The site is a largely helical surface where exposed hydrophobic side chains lie among polar and charged ones, so a binder has to cover the greasy patches without leaving their neighbours short of hydrogen bonds. The target is an antitoxin Xre/MbcA/ParS toxin-binding domain-containing protein from Dyella, possibly just one domain of it, and the binder is a nanobody. All structures and binding effects here are computed, and none has been measured.

Target: MMAEKSCFEKILVDIRRVDAMRDTLLSEAFSALEIMQSNLASMLLLNVGDRHLAERWMSTHRRAFGGRTAYEMLVDGELDVVWEKVSSEGREFDSIELGS

Starting nanobody: QVQLQESGGGLVQAGESLRLSCAASGGTLSDYAVGWFRQAPGKEREFVASIGWNGDSGYAMDFVKGRFTISRDNSKNTLYLQMNSLKPEDTAVYYCAAVPGYYNSDRDRNRGYWGQGTQVTVSS

The predicted pose of the binder on its target:
């Protein structure tokens, strides 16, 4: 019981550490976006209505982006495609109430 | 071109209330994603609250949730921020913003409109 529980507890600790590192990087990335693409960041914040959800939105792999994240799209010079997606999903967020 | 004019800021004591207004002209607010940001001296501008497209729902960050309420009056083309139980840490310049909520052919030039800001100062 203690040995088996300890094994899963160690796995959970490792997962949580990786999740915390990812959350820190997503926050830093969004802060950079607010400087480098301030209008896009503001649009996303206004449409999503929550900073943490906006941070994750930018790092989600999407079929509309050919499996890339929004950050990968920006690196590839596809700002207009990202903008279009953010704008269209704003109306969907309001009518559907997306979960975190 | 939509133009935004904030008003309602001022100096108040902690625990008091203020209502900010953002009057829009040259465009209809319901065509935009709209909300409030604030910037304290020496800090980055931060998102505070936004309103849903139908005007019945408001979203606010946890640091103001329960104290600040966003609303919109479409007949007056005006966005509001009701700020209750104000704290010294709420001291900032408050900006309203309007960004097109759907794609248009006007690239980056007209993707966001901002007011000049209104100062809110909360003394302890």
């Amino acid at each position: 019981m203690m040995a088996e529980k300890s094994c899963f507890e160690k796995i959970l600790v490792d997962i949580r550490r990786v999740d915390a590192m990812r959350d820190t990087l997503l926050s830093e990335a969004f802060s950079a976006l607010e400087i480098m693409q301030s209008n896009l960041a503001s649009m996303l914040l206004l449409n999503v209505g929550d900073r943490h959800l906006a941070e994750r939105w930018m790092s989600t792999h999407r079929r509309a982006f050919g499996g890339r994240t929004a950050y990968e799209m920006l690196v590839d010079g596809e700002l207009d495609v990202v903008w279009e997606k953010v704008s269209s999903e704003g109306r969907e967020f309001d009518s559907i109430e997306l979960g975190s | 071109q939509v133009q935004l004019q904030e008003s309602g800021g001022g100096l108040v004591q902690a625990g008091e209330s203020l209502r900010l207004s953002c009057a829009a002209s040259g465009g209809t607010l319901s065509d935009y994603a709209v909300g409030w940001f604030r910037q304290a001296p020496g800090k980055e501008r931060e998102f505070v609250a936004s309103i849903g497209w139908n005007g019945d729902s408001g979203y606010a960050m946890d640091f103001v949730k329960g104290r600040f309420t966003i609303s919109r009056d479409n007949s007056k083309n005006t966005l509001y921020l009701q700020m209750n139980s104000l704290k010294p840490e709420d001291t900032a310049v408050y900006y309203c913003a309007a960004v097109p909520g759907y794609y248009n052919s006007d690239r980056d030039r007209n993707r966001g409109y901002w007011g000049q800001g209104t100062q809110v100062t909360v003394s302890s």

Numbering runs sequentially along each chain, with no antibody scheme. At the start, the binder's A33, F37, F47, S50 and V99 gather around the target's L46. Binder W53 lies against target R91 and D94, while CDR3 reaches target W83 and E84.

Round 1 makes S57R in CDR2, and predicted affinity is much higher. The serine has no stable partner, and the longer arginine just brushes the target's F93. Elsewhere, the binder's G112 backbone gains a hydrogen bond to target N39, while binder D62 comes near the like-charged target D50. These contacts hardly explain so large a gain. S57R is carried forward.

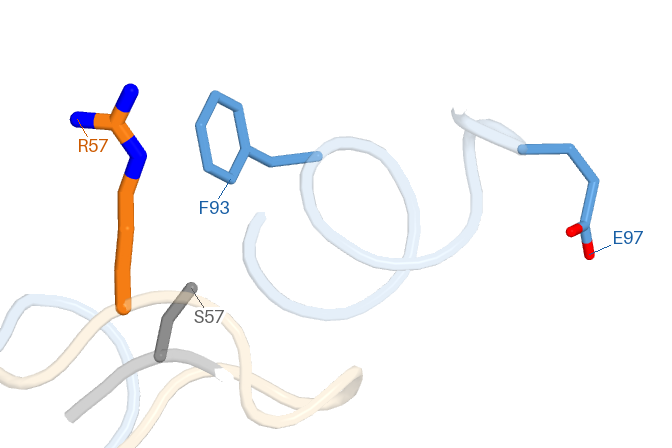
S57R near the target's F93 and E97, with the old side chain gray, the new one orange and target residues blue. In every panel, a dashed line is a polar contact in that particular model; the text counts only contacts that most of the models share.

Round 2 tries A33P in CDR1. Predicted affinity is lower. Alanine rests on the target's L46, whereas proline meets target N47 in a shifted pose. Binder R45 gains hydrogen bonds to target N39 and S42, but binder W53 loses its backbone bond to target D94. The rigid ring probably disturbs how the binder sits.

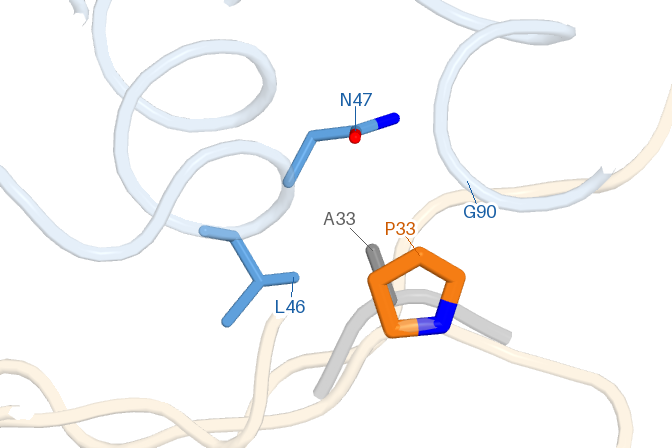
A33P with target L46, N47 and G90, the old binder overlaid on the new pose.

With W53H in CDR2, round 3 lowers predicted affinity. Tryptophan hydrogen-bonds to the target's N47, lies across G90, R91 and D94, and bonds to D94 through its backbone. Histidine only grazes N47, and the pose moves. The smaller ring seems unable to span this patch.

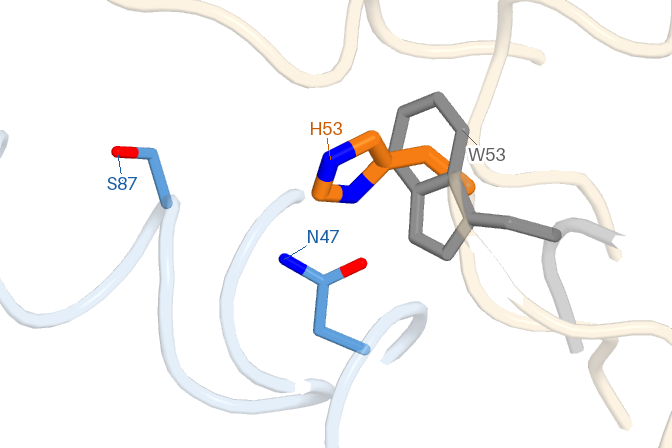
W53H with target N47 and S87, the old binder overlaid on the new pose.

Round 4, N54Q in CDR2, leaves predicted affinity about the same. Asparagine lightly touches the target's D94 and L98; glutamine, one carbon longer, rests on D94 and hydrogen-bonds to its backbone. The added contact brings no clear benefit, and the asparagine stays.

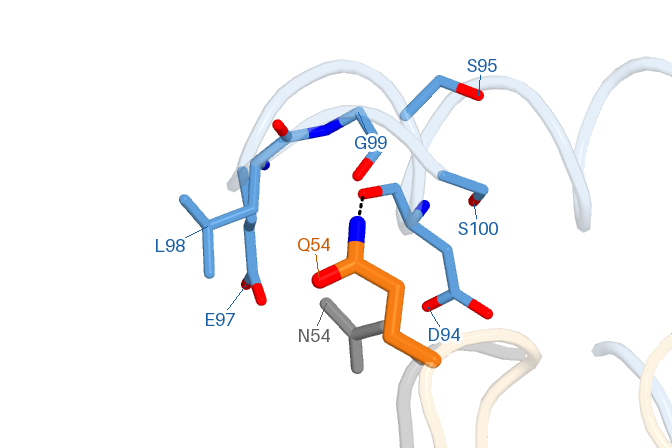
N54Q beside target D94, E97 and L98.

In round 5 the edit is G101T in CDR3, and predicted affinity is much lower. Glycine skims the target's S87 and R91, and threonine adds only a faint contact with M43. Meanwhile binder W53 loses its hydrogen bonds to target N47 and D94. A branched side chain may reshape the loop enough to unsettle CDR2.

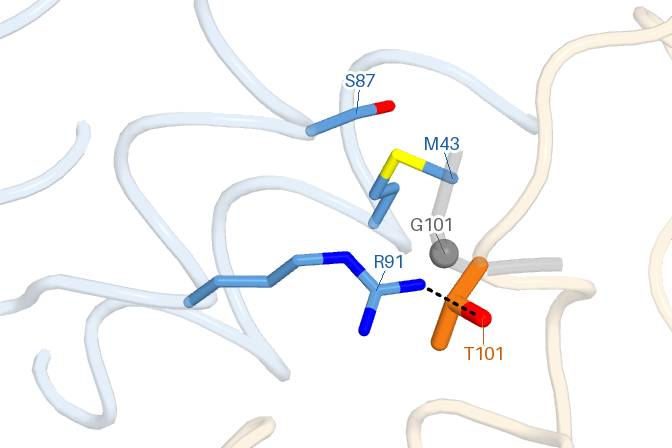
G101T among target M43, S87 and R91.

Round 6 brings R111N in CDR3, for a higher predicted affinity. Arginine makes only glancing contact with the target's N39, but asparagine hydrogen-bonds to it, plausibly because a short amide pairs well with another amide. Binder W53 also settles against target N47, binder Y103 meets target L79, and the binder's P100 backbone bonds to target W83. S57R/R111N becomes the best design so far.

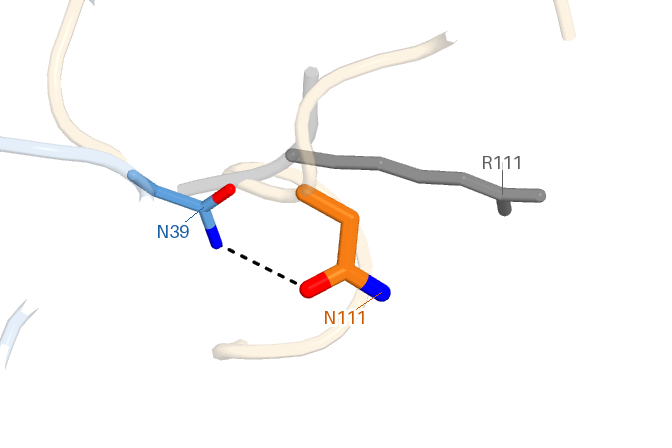
R111N next to target N39.

Round 7 repeats A33P on this background, where predicted affinity is much lower. Proline again trades the target's L46 for N47 and shifts the pose. Binder W53 and N54 lose their hydrogen bonds to target D94. In both backgrounds, then, proline here appears to loosen the hold of CDR2.

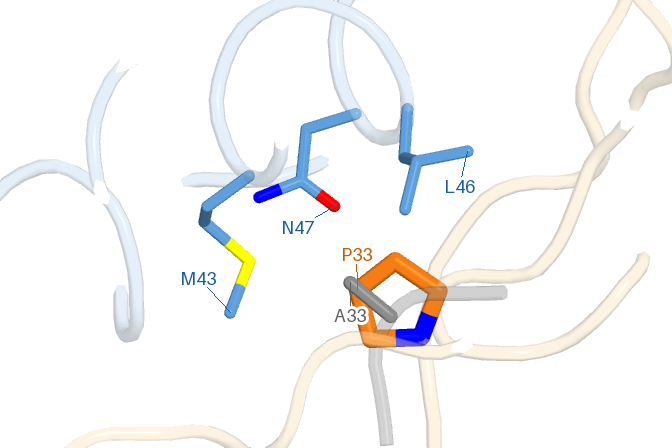
A33P with target M43, L46 and N47.

Round 8 tests S50L in CDR2, and predicted affinity falls steeply. Serine sits against the target's L46 and hydrogen-bonds to its backbone. Leucine might seem a natural partner for another leucine, but its side chain cannot make that bond. The variant has no reliable pose, so any explanation is tentative.

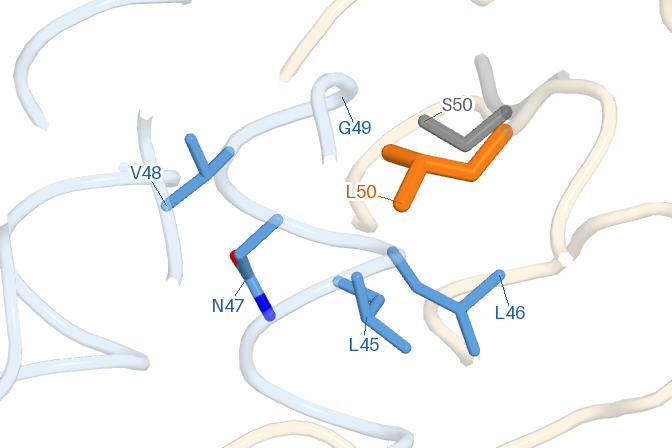
S50L near target L45, L46 and N47, the variant overlaid on the earlier design's pose.

For R57G in round 9, predicted affinity is much lower. In the best design so far, the arginine lies on the target's F93 and forms a salt bridge with E97. Glycine holds neither, and binder W53 and P100 lose contacts too. Together with round 1, this suggests that a long, positive side chain suits this aromatic and acidic spot.

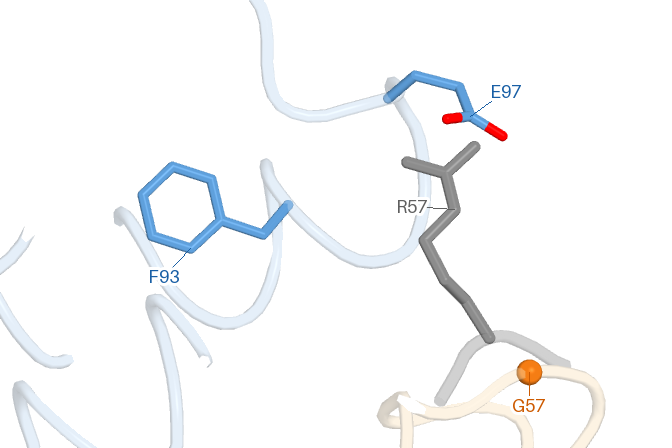
R57G with target F93 and E97.

Round 10 makes S50W, which lowers predicted affinity. In place of serine's bond to the target's L46 backbone, tryptophan lies against N39, S42, M43, L46 and W83 and hydrogen-bonds to S42, all in a different pose. Both replacements at this position give up the small hydroxyl, which may be what matters. Bulk alone does not set the penalty, since leucine fares worse than tryptophan.

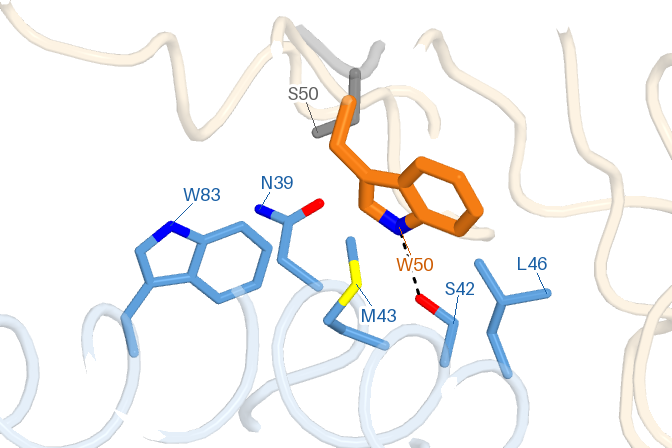
S50W with target N39, S42, M43, L46 and W83, the old binder overlaid on the new pose.

Y59W in CDR2 is the edit in round 11, and predicted affinity is far lower. Tyrosine touches the target's G49 and F93 and hydrogen-bonds to D94. With tryptophan, no dependable pose emerges. The missing hydroxyl or the wider ring could be responsible, and this edit cannot separate the two.

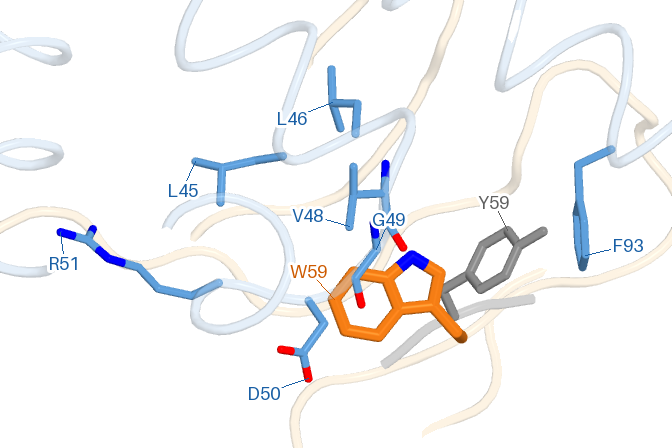
Y59W near target G49, D50 and F93, the variant overlaid on the earlier design's pose.

Round 12 tries G101S, and predicted affinity is lower. Serine keeps the backbone hydrogen bond that glycine now makes to the target's S87. However, binder W53 no longer packs against target N47 and G90, and binder N54 loses its bond to target D94. As with threonine, the cost seems to fall on CDR2, though the smaller side chain costs less.

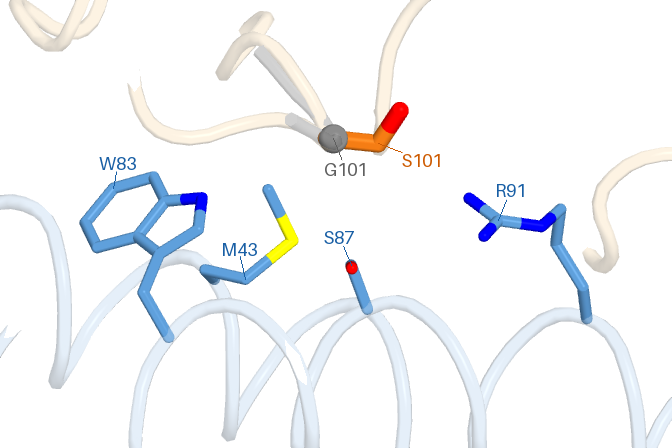
G101S among target M43, W83, S87 and R91.

After W53Q in round 13, predicted affinity is much lower. Tryptophan's contacts with the target's N47, G90, R91 and D94 give way to a complex that cannot be placed with confidence. Glutamine and histidine can both donate hydrogen bonds, so the broad indole surface is probably what they lack.

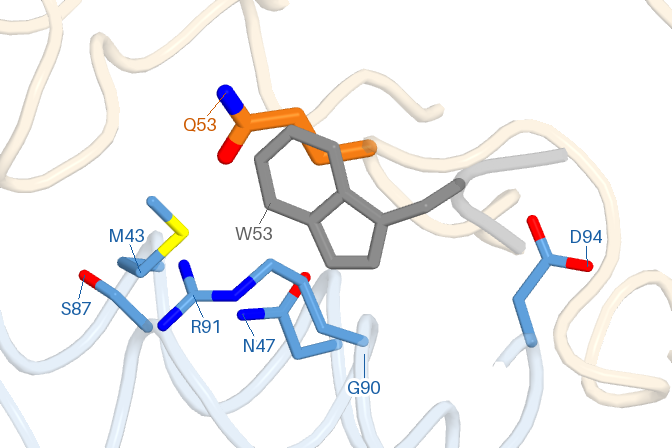
W53Q with target N47, G90, R91 and D94.

Round 14 places G112P in CDR3 and gives a lower predicted affinity. Glycine's backbone hydrogen-bonds to the target's N39, whereas proline merely leans on it. Proline has no backbone NH and restricts the loop, either of which could explain this. Binder N54, R57 and P100 also lose contacts.

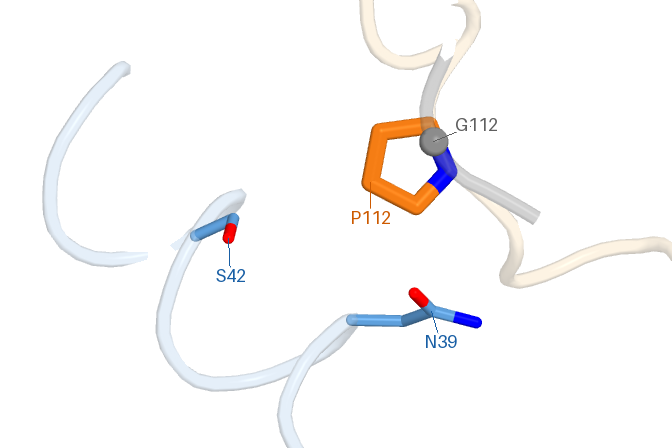
G112P beside target N39 and S42.

With D56G in CDR2, round 15 finds predicted affinity essentially unchanged. Neither aspartate nor glycine has a lasting contact with the target, which likely explains the tolerance. The edit is not kept.

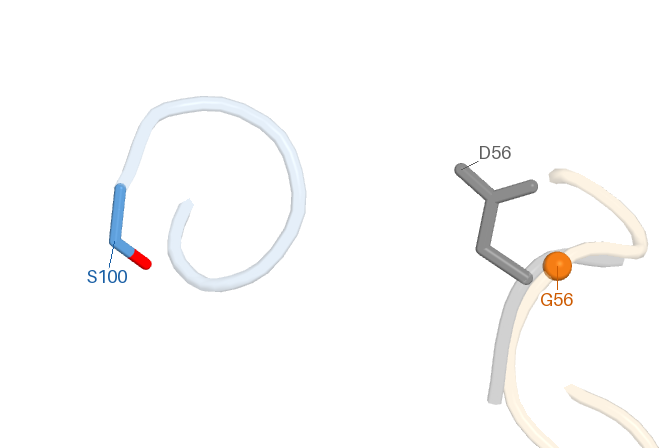
D56G near target S100.

Round 16 makes V99N in CDR3. Predicted affinity is lower. Valine nestles against the target's S42, M43, L46 and W83; asparagine keeps only M43 and hydrogen-bonds to N47 as the pose shifts. New bonds form elsewhere, but binder W53 and R57 lose contacts. An amide seems a poor match for this mostly hydrophobic patch.

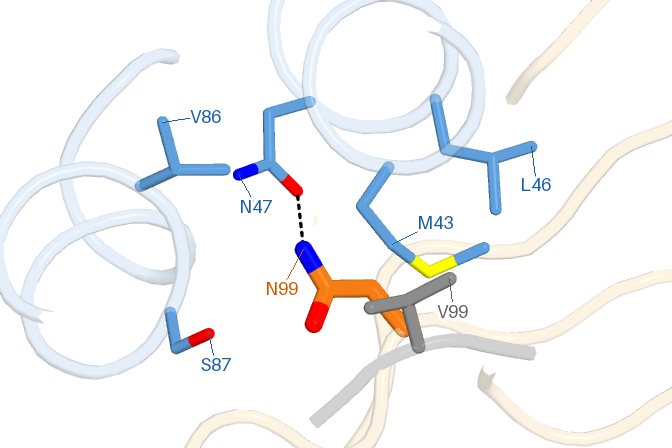
V99N with target M43, L46 and N47, the old binder overlaid on the new pose.

The best design overall is S57R/R111N. Its predicted affinity is much higher than that of the start, and its modelled interface carries moderate confidence.

Final nanobody: QVQLQESGGGLVQAGESLRLSCAASGGTLSDYAVGWFRQAPGKEREFVASIGWNGDRGYAMDFVKGRFTISRDNSKNTLYLQMNSLKPEDTAVYYCAAVPGYYNSDRDRNNGYWGQGTQVTVSS

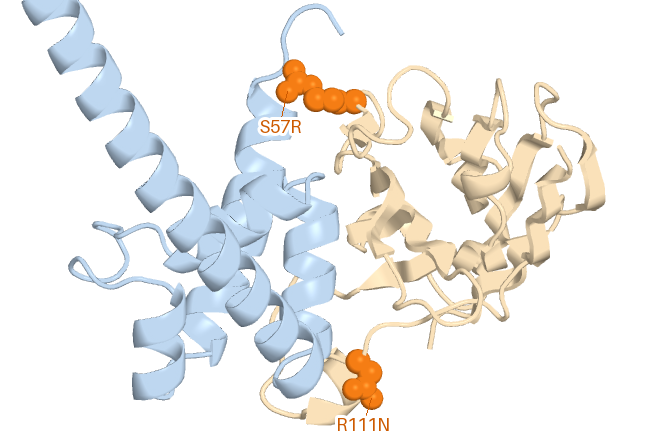
The final complex, with the target pale blue, the binder pale orange and the side chains of S57R/R111N as orange spheres.

The predictions favor a binder that surrounds the target's L46 with a small alanine at 33, a serine at 50 that bonds to the target backbone, and a hydrophobic valine at 99. Binder F37 and F47 complete this cluster, though neither is tested. Around the target's R91, F93, D94 and E97, the preferred binder residues are a broad tryptophan at 53, a long, positive arginine at 57 and a hydrogen-bonding tyrosine at 59. In CDR3, the models favor glycine at 101, with asparagine at 111 and glycine at 112 hydrogen-bonding to target N39.

Binder positions 54 and 56 tolerate the one change tried at each. The predictions argue against proline at 33 or 112, larger hydrophobic residues at 50, smaller ones at 53 or 57, tryptophan at 59, an amide at 99 and even a small side chain at 101. A new contact counts for little in these models when it comes with a displaced pose or a loosened CDR2.